Mutations in an antibody Fv against a plant serine/threonine-protein kinase

The target was a serine/threonine-protein kinase from Mesangiospermae, possibly a single domain of it: GLLQFVDVGTMVSPTVYARRSLCHLMCDQPDAALRDAMQAQCVCPDWPTAFYMQAVALSKLDMQSDAKDMLSEASQLEEKKQKNSR

The starting Fv, with its heavy (H:) and light (L:) chains each numbered sequentially, was: VH: QVQLLESGGKLVKPGGSLRLSCAASGFTKTPPKEIWIRQAPGKGLEWISYIRLSGDKKIYADSLMGRFTISRDNAKNSLYLQMNSLRTEDTAVYYCARQILHVDPNLQISYLLAHWGQGTLVTVSS VL: DIVMTQSPLSLPVTPGEPASISCRSSQSLLNSRGGYTLEWYLQKPGQSPQLLIYLASYRASGVPDRFSGSGSGTDFTLKISRVEAEDAGVYYCMQNLQAPITFGGGTKVEIK

Structure prediction before any mutation:
């Protein structure tokens, strides 16, 4: 039989949310793209890609200050990863 | 869940200075805007100031006349309010709060003051 | 600055009866995406404010359906269909369209 994902307790990879977000951006749906990028962050909180994707969506929504905040957060996460890996 | 805890409120004479702190713990879905709001005894809520996560945008209520400075220390996950030239009308409970970006299931985008501290009392009296 | 005016100032209510609180803004709260950036908060005695309603009409998570918000433009209303004892406190409206963020003067709901 087919495996089905139930909404409550669903195990969804952050890359699924990131891919959906990109698709929404390509279809000029930046509000849906933002929602999915935020879900990617929820699943993987220290993943810089989730913040970069939020920044792109926010920029398309003409929310430039919020986009800048997301880029700053992503940069801090990348800097932290670089220090931990030497 | 985010928890916010203010500290530093005490009795100060008019003309004095005081620094309030707000310690934050937990994770949020988006970088917060951090806000100070005060409430004089028996009175309503008054927004004082906010600061963006990056620290490069700060806005103050005109009523403060440049006497207060908002700042943050990201390494300590802490928010501060430096209050100078205090007056009796500055007597209030001071709250820190976080404004987060929210997208609901209908794709409506809003900012929510979702997390408030318990408040710290500042009394300015001779 | 956007001025927020609430009425009434005080609202004594018998448990089980409805309550209605009005909020008027000095200018439209319509944002560029078609939403009204009006929020309602309840401050219970001895507590910090808690969010009830955002975008004029959406209930925050965990808020009972006896609370409803409505309105548009400059005129907004919070209704409680059947007031309960735990609903006592001061209700504030708030505009989040532009800085400075401003609050209404508050409406104290008292249980008789």
């Amino acid at each position: 039989g087919l495996l089905q994902f139930v909404d409550v307790g669903t195990m969804v990879s952050p890359t699924v949310y990131a891919r959906r977000s990109l698709c929404h951006l390509m279809c000029d749906q930046p509000d849906a793209a933002l929602r999915d990028a935020m879900q990617a962050q929820c699943v993987c909180p220290d993943w810089p890609t989730a913040f970069y994707m939020q920044a792109v969506a926010l920029s398309k929504l003409d929310m430039q200050s919020d986009a800048k905040d997301m880029l700053s957060e992503a940069s801090q996460l990348e800097e932290k990863k670089q220090k931990n890996s030497r | 869940q985010v928890q916010l805890l203010e500290s530093g409120g005490k009795l100060v004479k008019p003309g004095g200075s005081l620094r309030l702190s707000c310690a934050a713990s937990g994770f949020t879905k988006t970088p917060p805007k951090e806000i100070w709001i005060r409430q004089a005894p028996g009175k309503g809520l008054e927004w004082i100031s906010y600061i963006r996560l990056s620290g490069d945008k700060k806005i103050y209520a005109d009523s403060l006349m440049g006497r207060f400075t908002i700042s943050r220390d990201n390494a300590k996950n802490s928010l501060y309010l430096q209050m100078n030239s205090l007056r009796t009308e500055d007597t209030a409970v001071y709250y820190c709060a976080r404004q987060i970006l929210h997208v609901d299931p209908n794709l409506q985008i809003s900012y929510l003051l979702a997390h408030w501290g318990q408040g710290t009392l500042v009394t300015v009296s001779s | 600055d956007i001025v927020m005016t609430q009425s009434p100032l005080s609202l004594p209510v018998t448990p089980g009866e409805p309550a209605s609180i009005s909020c008027r803004s000095s200018q439209s709260l319509l944002n560029s995406r078609g939403g009204y950036t009006l929020e309602w908060y309840l401050q219970k005695p001895g507590q910090s404010p808690q969010l009830l309603i955002y975008l004029a009409s959406y209930r925050a998570s965990g808020v009972p359906d006896r609370f409803s918000g409505s309105g548009s433009g400059t005129d907004f209303t919070l209704k409680i269909s059947r007031v309960e004892a735990e609903d006592a406190g001061v209700y504030y409206c708030m505009q989040n369209l532009q800085a400075p963020i401003t609050f209404g003067g508050g409406t104290k709901v008292e249980i008789k």

All structures and outcomes here were computed, and none was measured in an assay.

Mutant 1 combined H:phenylalanine 27 to tyrosine, H:valine 103 to leucine and H:tyrosine 111 to arginine. H:Phe27 had no steady contact, while H:Val103 packed against Leu34 and Arg35 (unprefixed residues are the target's). H:Tyr111 lay against Met63 and Asp66 and hydrogen-bonded to the latter. The predicted effect was negative, and no reliable pose emerged. Losing the tyrosine's packing and hydrogen bond may have mattered, but the three mutations could not be separated.

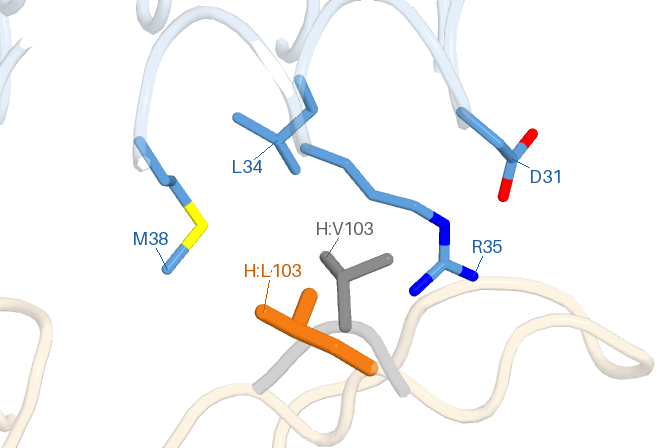
H:Val103 to leucine beside Asp31, Leu34, Arg35 and Met38, with the old side chain gray, the new one orange and target residues blue. The close-ups each come from a single predicted structure, whose polar contacts are dashed; the text counts only contacts that most of the models share.

Mutant 2 paired H:phenylalanine 27 to lysine with H:threonine 30 to tyrosine, both in CDR-H1. Of the old residues, only the threonine had a steady contact, with Met70. The predicted effect was neutral. H:Lys27 reached Pro45 and formed a salt bridge with Asp46, while H:Tyr30 left Met70 and only grazed Gln41. The gain and loss may have cancelled, and the parent sequence stayed.

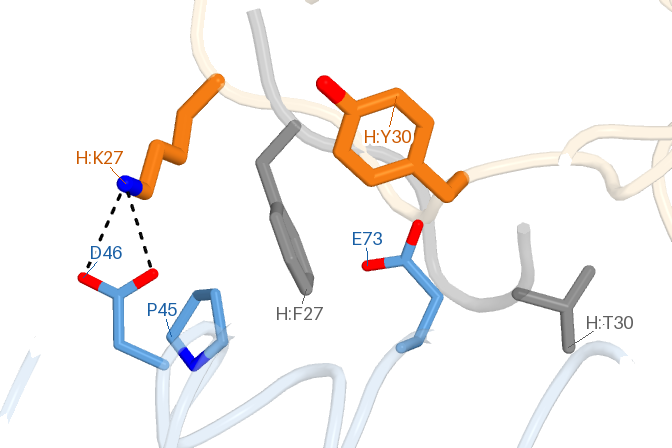
H:Thr30 to tyrosine and H:Phe27 to lysine with Pro45, Asp46 and Glu73, the old binder superposed on the new pose.

Mutant 3 changed H:leucine 107 to glutamate in CDR-H3, where the leucine rested on Asp31, Ala32 and Arg35. It underperformed badly in silico and could not be placed with confidence. Although Arg35 offered a positive charge, the carboxylate probably gave up nonpolar packing and was repelled by Asp31.

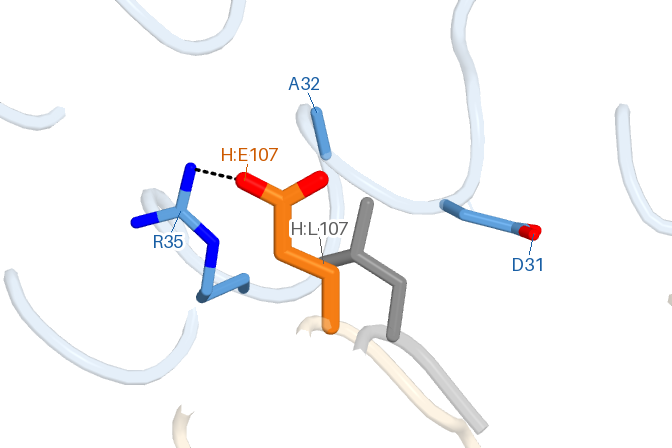
H:Leu107 to glutamate beside Asp31, Ala32 and Arg35.

Mutant 4 carried H:leucine 107 to isoleucine, at that same patch, and L:arginine 33 to phenylalanine. The arginine, in CDR-L1, only brushed Leu61 and Met63. The pair was predicted to weaken binding greatly, and the pose was uncertain. Both new side chains were hydrophobic, so hydrophobicity alone seemed insufficient, though either mutation could have been responsible.

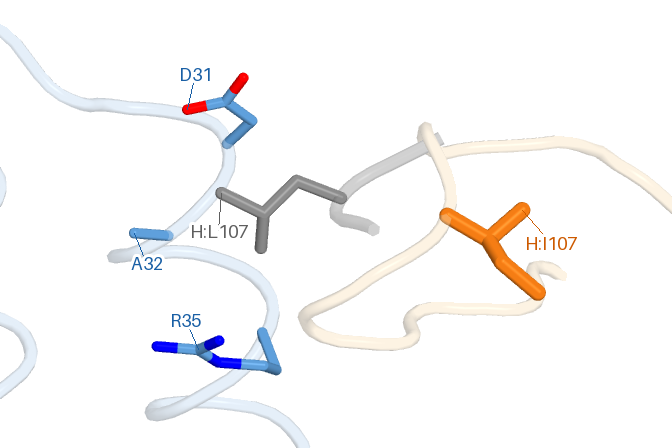
H:Leu107 to isoleucine beside Asp31, Ala32 and Arg35, the mutant superposed on the earlier design's pose.

Mutant 5 had only L:arginine 33 to valine, at the edge of Leu61 and Met63. The predicted effect was strongly negative, with no dependable pose. The arginine's faint contacts did not explain so large a drop. Its length or positive charge may have helped near a surface rich in acidic residues.

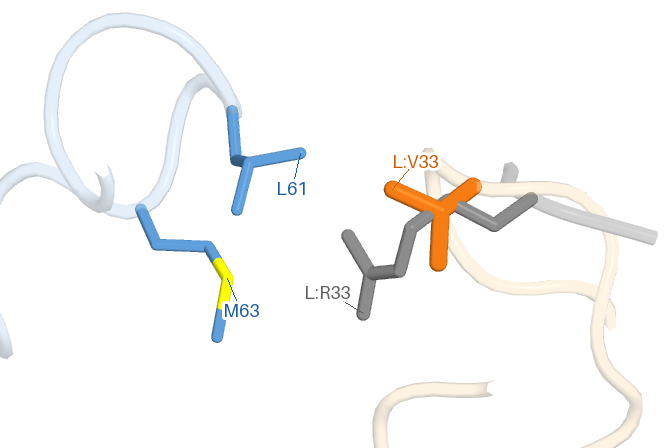
L:Arg33 to valine beside Leu61 and Met63.

In mutant 6, the mutation was H:leucine 101 to aspartate. This CDR-H3 leucine packed against Leu34 and Leu58. The mutant fell far below the parent sequence in silico, and its placement was unresolved. A charge among those leucines would likely have shed water without finding a polar partner.

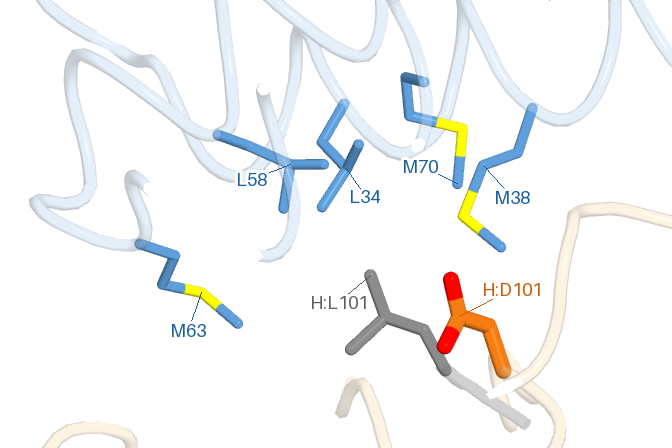
H:Leu101 to aspartate among Leu34, Met38, Leu58, Met63 and Met70.

Mutant 7 brought together H:phenylalanine 27 to methionine, H:arginine 52 to lysine and H:isoleucine 109 to phenylalanine. H:Phe27 had no steady partner. H:Arg52, in CDR-H2, packed on Ser65 and Asp66, hydrogen-bonded to the Ser65 backbone and formed salt bridges with Asp66 and Asp69. H:Ile109 touched Asp31, Leu34, Leu61 and Met63. Binding was predicted to weaken sharply, and no trustworthy pose was found. Lysine may have lacked arginine's ability to bond in several directions, or the ring at H:109 may have been too bulky.

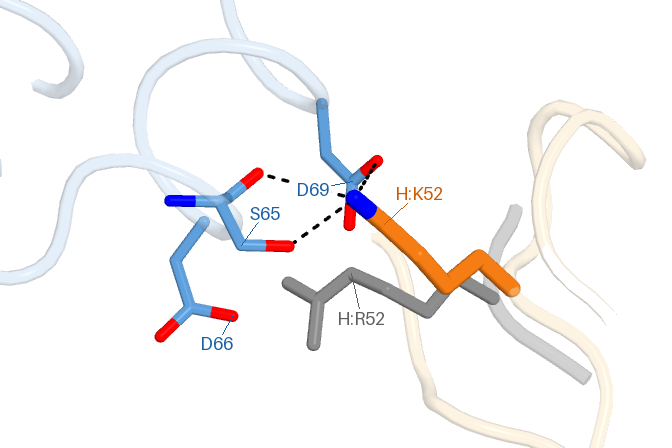
H:Arg52 to lysine beside Ser65, Asp66 and Asp69.

Mutant 8 joined H:phenylalanine 27 to valine with H:proline 31 to isoleucine. Only the proline had steady contacts, with Phe51, Met70 and Glu73. This mutant performed about level with the parent sequence in silico and was not kept. H:Ile31 retained all three partners, H:Val27 found none, and H:Lys33 gained a salt bridge to Asp66. The patch apparently accepted another aliphatic side chain.

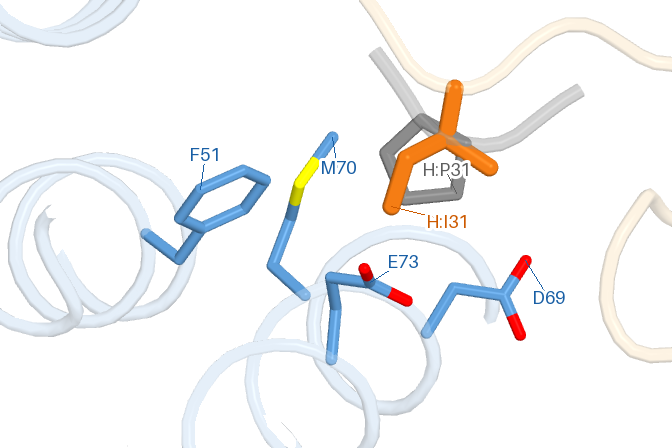
H:Pro31 to isoleucine beside Phe51, Asp69, Met70 and Glu73.

Mutant 9 combined H:proline 31 to phenylalanine, facing Phe51, Met70 and Glu73, with H:valine 103 to arginine, facing Leu34 and Arg35. The predicted effect was heavily negative, and the complex had no well-defined pose. Crowding by the ring and repulsion from Arg35 were both plausible causes.

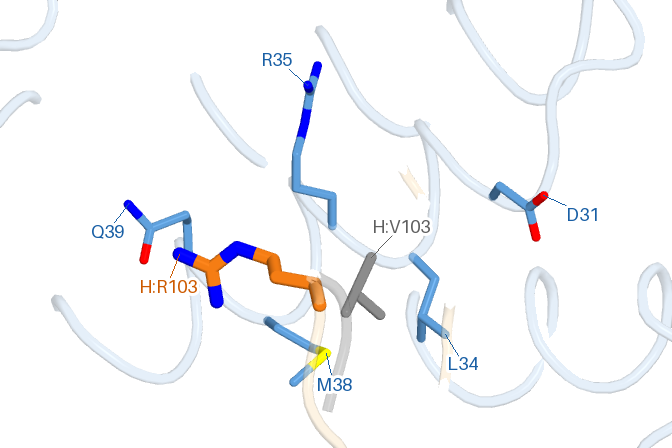
H:Val103 to arginine beside Asp31, Leu34, Arg35, Met38 and Gln39.

Mutant 10 paired H:threonine 30 to tyrosine with L:arginine 33 to threonine. The old residues packed on Met70 and skimmed Leu61 and Met63, respectively. It underperformed in silico. H:Tyr30 settled against Met38 and Gln41, and L:Thr33 just reached Leu61. Since the tyrosine had been tolerated in mutant 2 and replacing the arginine alone had hurt, the light-chain mutation was the likelier cause.

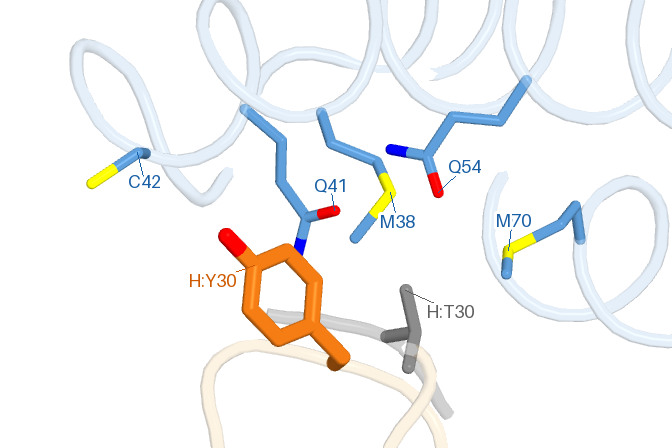
H:Thr30 to tyrosine beside Met38, Gln41, Cys42, Gln54 and Met70.

Mutant 11 isolated H:leucine 107 to isoleucine, over Asp31, Ala32 and Arg35. It was predicted to weaken binding, though less than mutant 4, and gave no reliable pose. Isoleucine has the same size as leucine but branches nearer the backbone, so this position seemed sensitive to shape as well as charge.

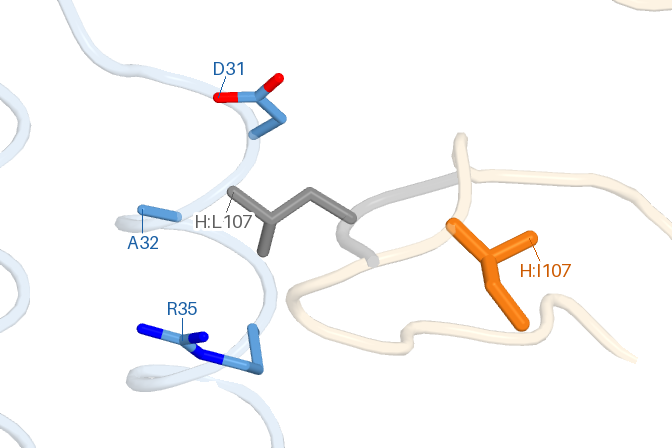
H:Leu107 to isoleucine with Asp31, Ala32 and Arg35, the mutant overlaid on the earlier design's pose.

Mutant 12 changed H:aspartate 104 to asparagine, at a CDR-H3 position with no steady target contact. The predicted effect was positive, and this became the parent sequence. The asparagine made no steady contact either, so contacts did not explain the gain. Removing a negative charge may have suited the acidic target or altered the loop's preferred shape.

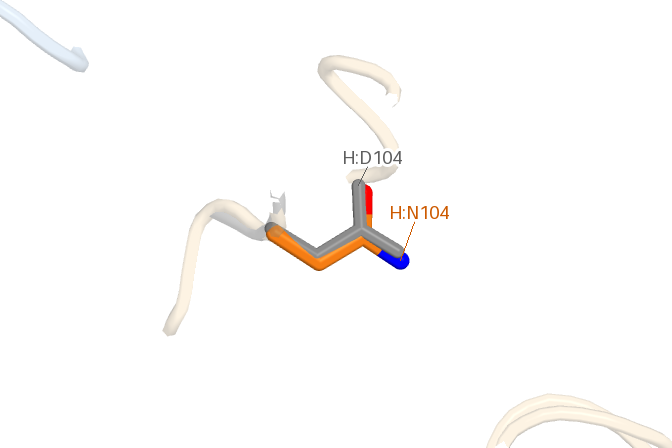
H:Asp104 to asparagine, with no target residue close enough to draw.

Mutant 13 carried H:arginine 52 to glutamine and H:valine 103 to aspartate. The arginine engaged Ser65, Asp66 and Asp69, and the valine lay on Leu34 and Arg35. The mutant underperformed by a wide margin in silico. H:Gln52 kept only packing and a hydrogen bond with Asp69, and H:Asp103 had no steady partner. The H:Asp56 salt bridge to Lys68 disappeared, as did the packing of H:Leu101 on Leu58 and H:Leu107 on Asp31. A new H:Lys33 salt bridge to Asp66 and an H:Ile109 backbone hydrogen bond to Asp31 evidently did not make up for losses on both acidic and nonpolar surfaces.

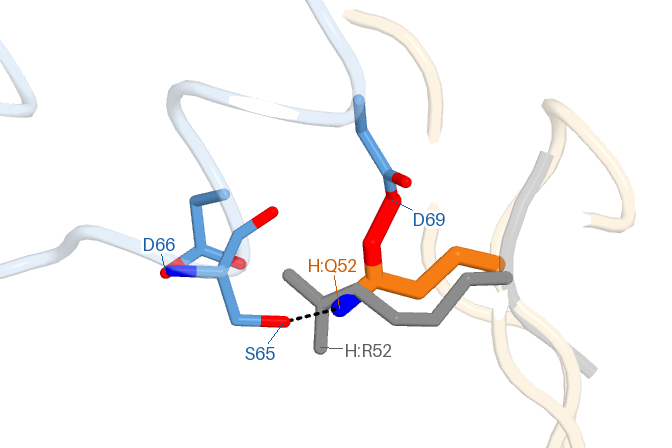
H:Arg52 to glutamine beside Ser65, Asp66 and Asp69.

Mutant 14 combined H:proline 32 to glycine in CDR-H1 with H:alanine 114 to proline in CDR-H3. Neither old residue had a steady contact. The pair was predicted to strengthen binding, and both were carried forward. H:Gly32 grazed Asp66, and H:Pro114 stayed off the target. H:Lys29 gained packing and a salt bridge with Glu73, while H:Pro31 traded Glu73 for Asp66. Packing of H:Thr30 on Met70 and H:Arg52 on Asp69 was lost. Glycine loosens a backbone and proline restricts it, so either may have helped the loops resettle.

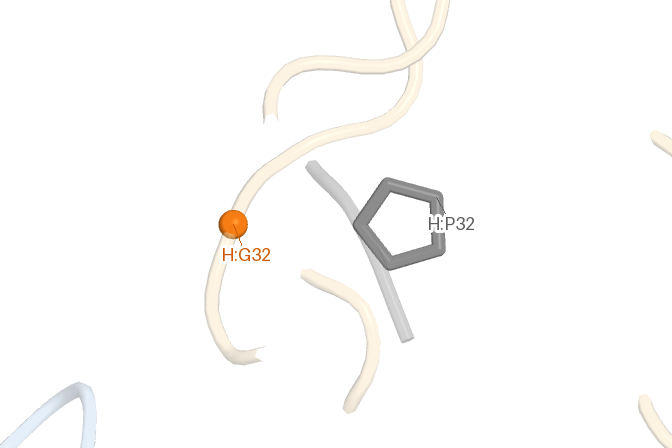
H:Pro32 to glycine, with no target residue within drawing range.

Mutant 15 changed L:alanine 60 to phenylalanine in CDR-L2, where the alanine had no steady contact. Predicted binding was essentially unchanged, and the parent sequence stood. The ring found no partner, probably because it sat outside the interface.

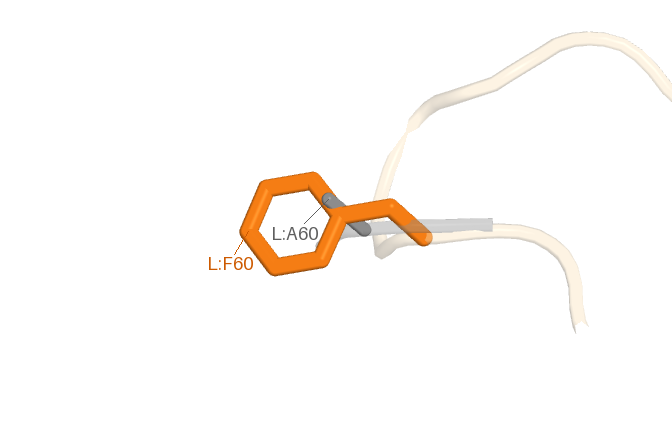
L:Ala60 to phenylalanine, with no target residue near enough to show.

Mutant 16 changed H:glutamine 108 to arginine, at a position without steady contacts between H:Leu107 and H:Ile109. It roughly matched the parent sequence in silico and was set aside. The arginine also lacked a steady contact, and H:Lys29 lost its packing on Glu73. Extra positive charge was apparently not enough in itself.

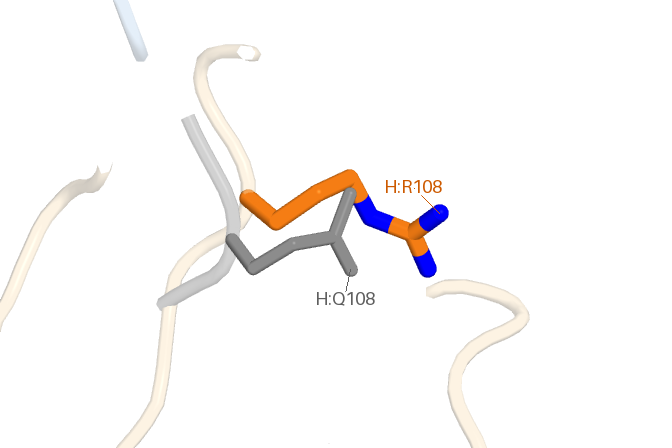
H:Gln108 to arginine, with no target residue close enough to draw.

Mutant 17 comprised H:glycine 32 to tyrosine, H:serine 54 to glutamine and L:arginine 33 to glycine. The glycine grazed Asp66, the serine hydrogen-bonded to Asp69, and the arginine lightly touched Leu61. The predicted effect was negative. H:Gln54 packed on Asp69 and Ser72 without the hydrogen bond, and the other two had no steady contacts. Removing L:Arg33 again coincided with a decline, though the lost bond or reduced loop flexibility could have contributed.

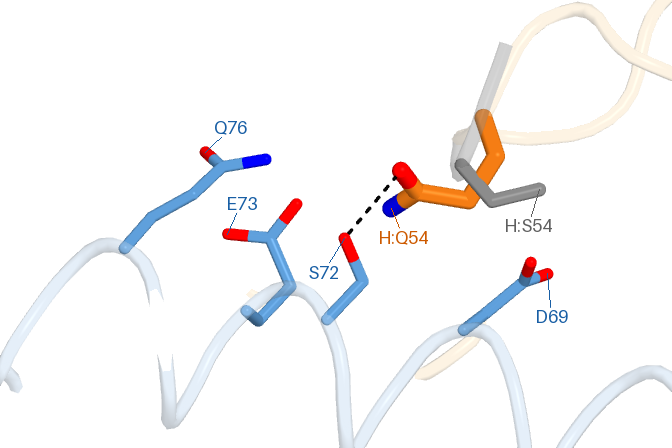
H:Ser54 to glutamine beside Asp69, Ser72, Glu73 and Gln76.

Mutant 18 combined H:leucine 53 to arginine, H:serine 110 to alanine and L:glycine 35 to asparagine, none at a position with steady contacts. It outperformed the parent sequence in silico, and all three were kept. The new side chains had no steady contacts either, but the backbones of H:Val103 and H:Asn104 now hydrogen-bonded to Arg35, and H:Pro105 packed against it in place of H:Leu107. The benefit was probably indirect, through a reseated CDR-H3, and could not be assigned to one mutation.

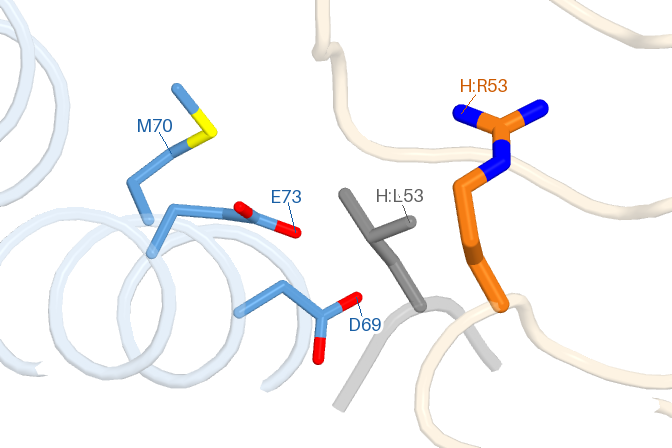
H:Leu53 to arginine with Asp69, Met70 and Glu73.

Mutant 18 was the best design overall, carrying the mutations of mutants 12, 14 and 18. It far outperformed the starting Fv in silico, with a confidently modelled interface. Its sequence was: VH: QVQLLESGGKLVKPGGSLRLSCAASGFTKTPGKEIWIRQAPGKGLEWISYIRRSGDKKIYADSLMGRFTISRDNAKNSLYLQMNSLRTEDTAVYYCARQILHVNPNLQIAYLLPHWGQGTLVTVSS VL: DIVMTQSPLSLPVTPGEPASISCRSSQSLLNSRGNYTLEWYLQKPGQSPQLLIYLASYRASGVPDRFSGSGSGTDFTLKISRVEAEDAGVYYCMQNLQAPITFGGGTKVEIK

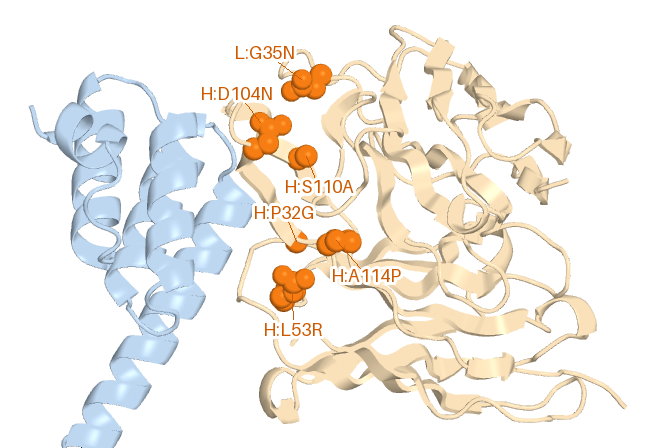
The final complex, with the target pale blue, the binder pale orange and side chains that differ from the start as orange spheres.

Against this target, the predictions favored a largely nonpolar CDR-H3. In the final model, H:Leu101 packed on Met38 and Met63, H:Val103 on Leu34, Arg35 and Met38, H:Leu107 on Asp31 and Ala32, and H:Ile109 on Asp31 and Leu61. The loop's backbone bonded to Arg35. On the acidic side, the favored design used H:Arg52 at Ser65 and Asp69, the ring and hydroxyl of H:Tyr111 at Met63 and Asp66, and H:Lys29 at Gln41, Phe51 and Glu73. A modest aliphatic residue suited H:31, near Met70. The evidence for H:31, H:52, H:103, H:109 and H:111 came only from combined mutations.

The predictions disfavored acidic side chains at H:101 and H:107, even the swap to isoleucine at H:107, and every mutant lacking L:Arg33, despite its sparse contacts. They favored preserving these residues while adjusting nearby loop positions, since every gain came from mutating residues that had no steady contact with the target.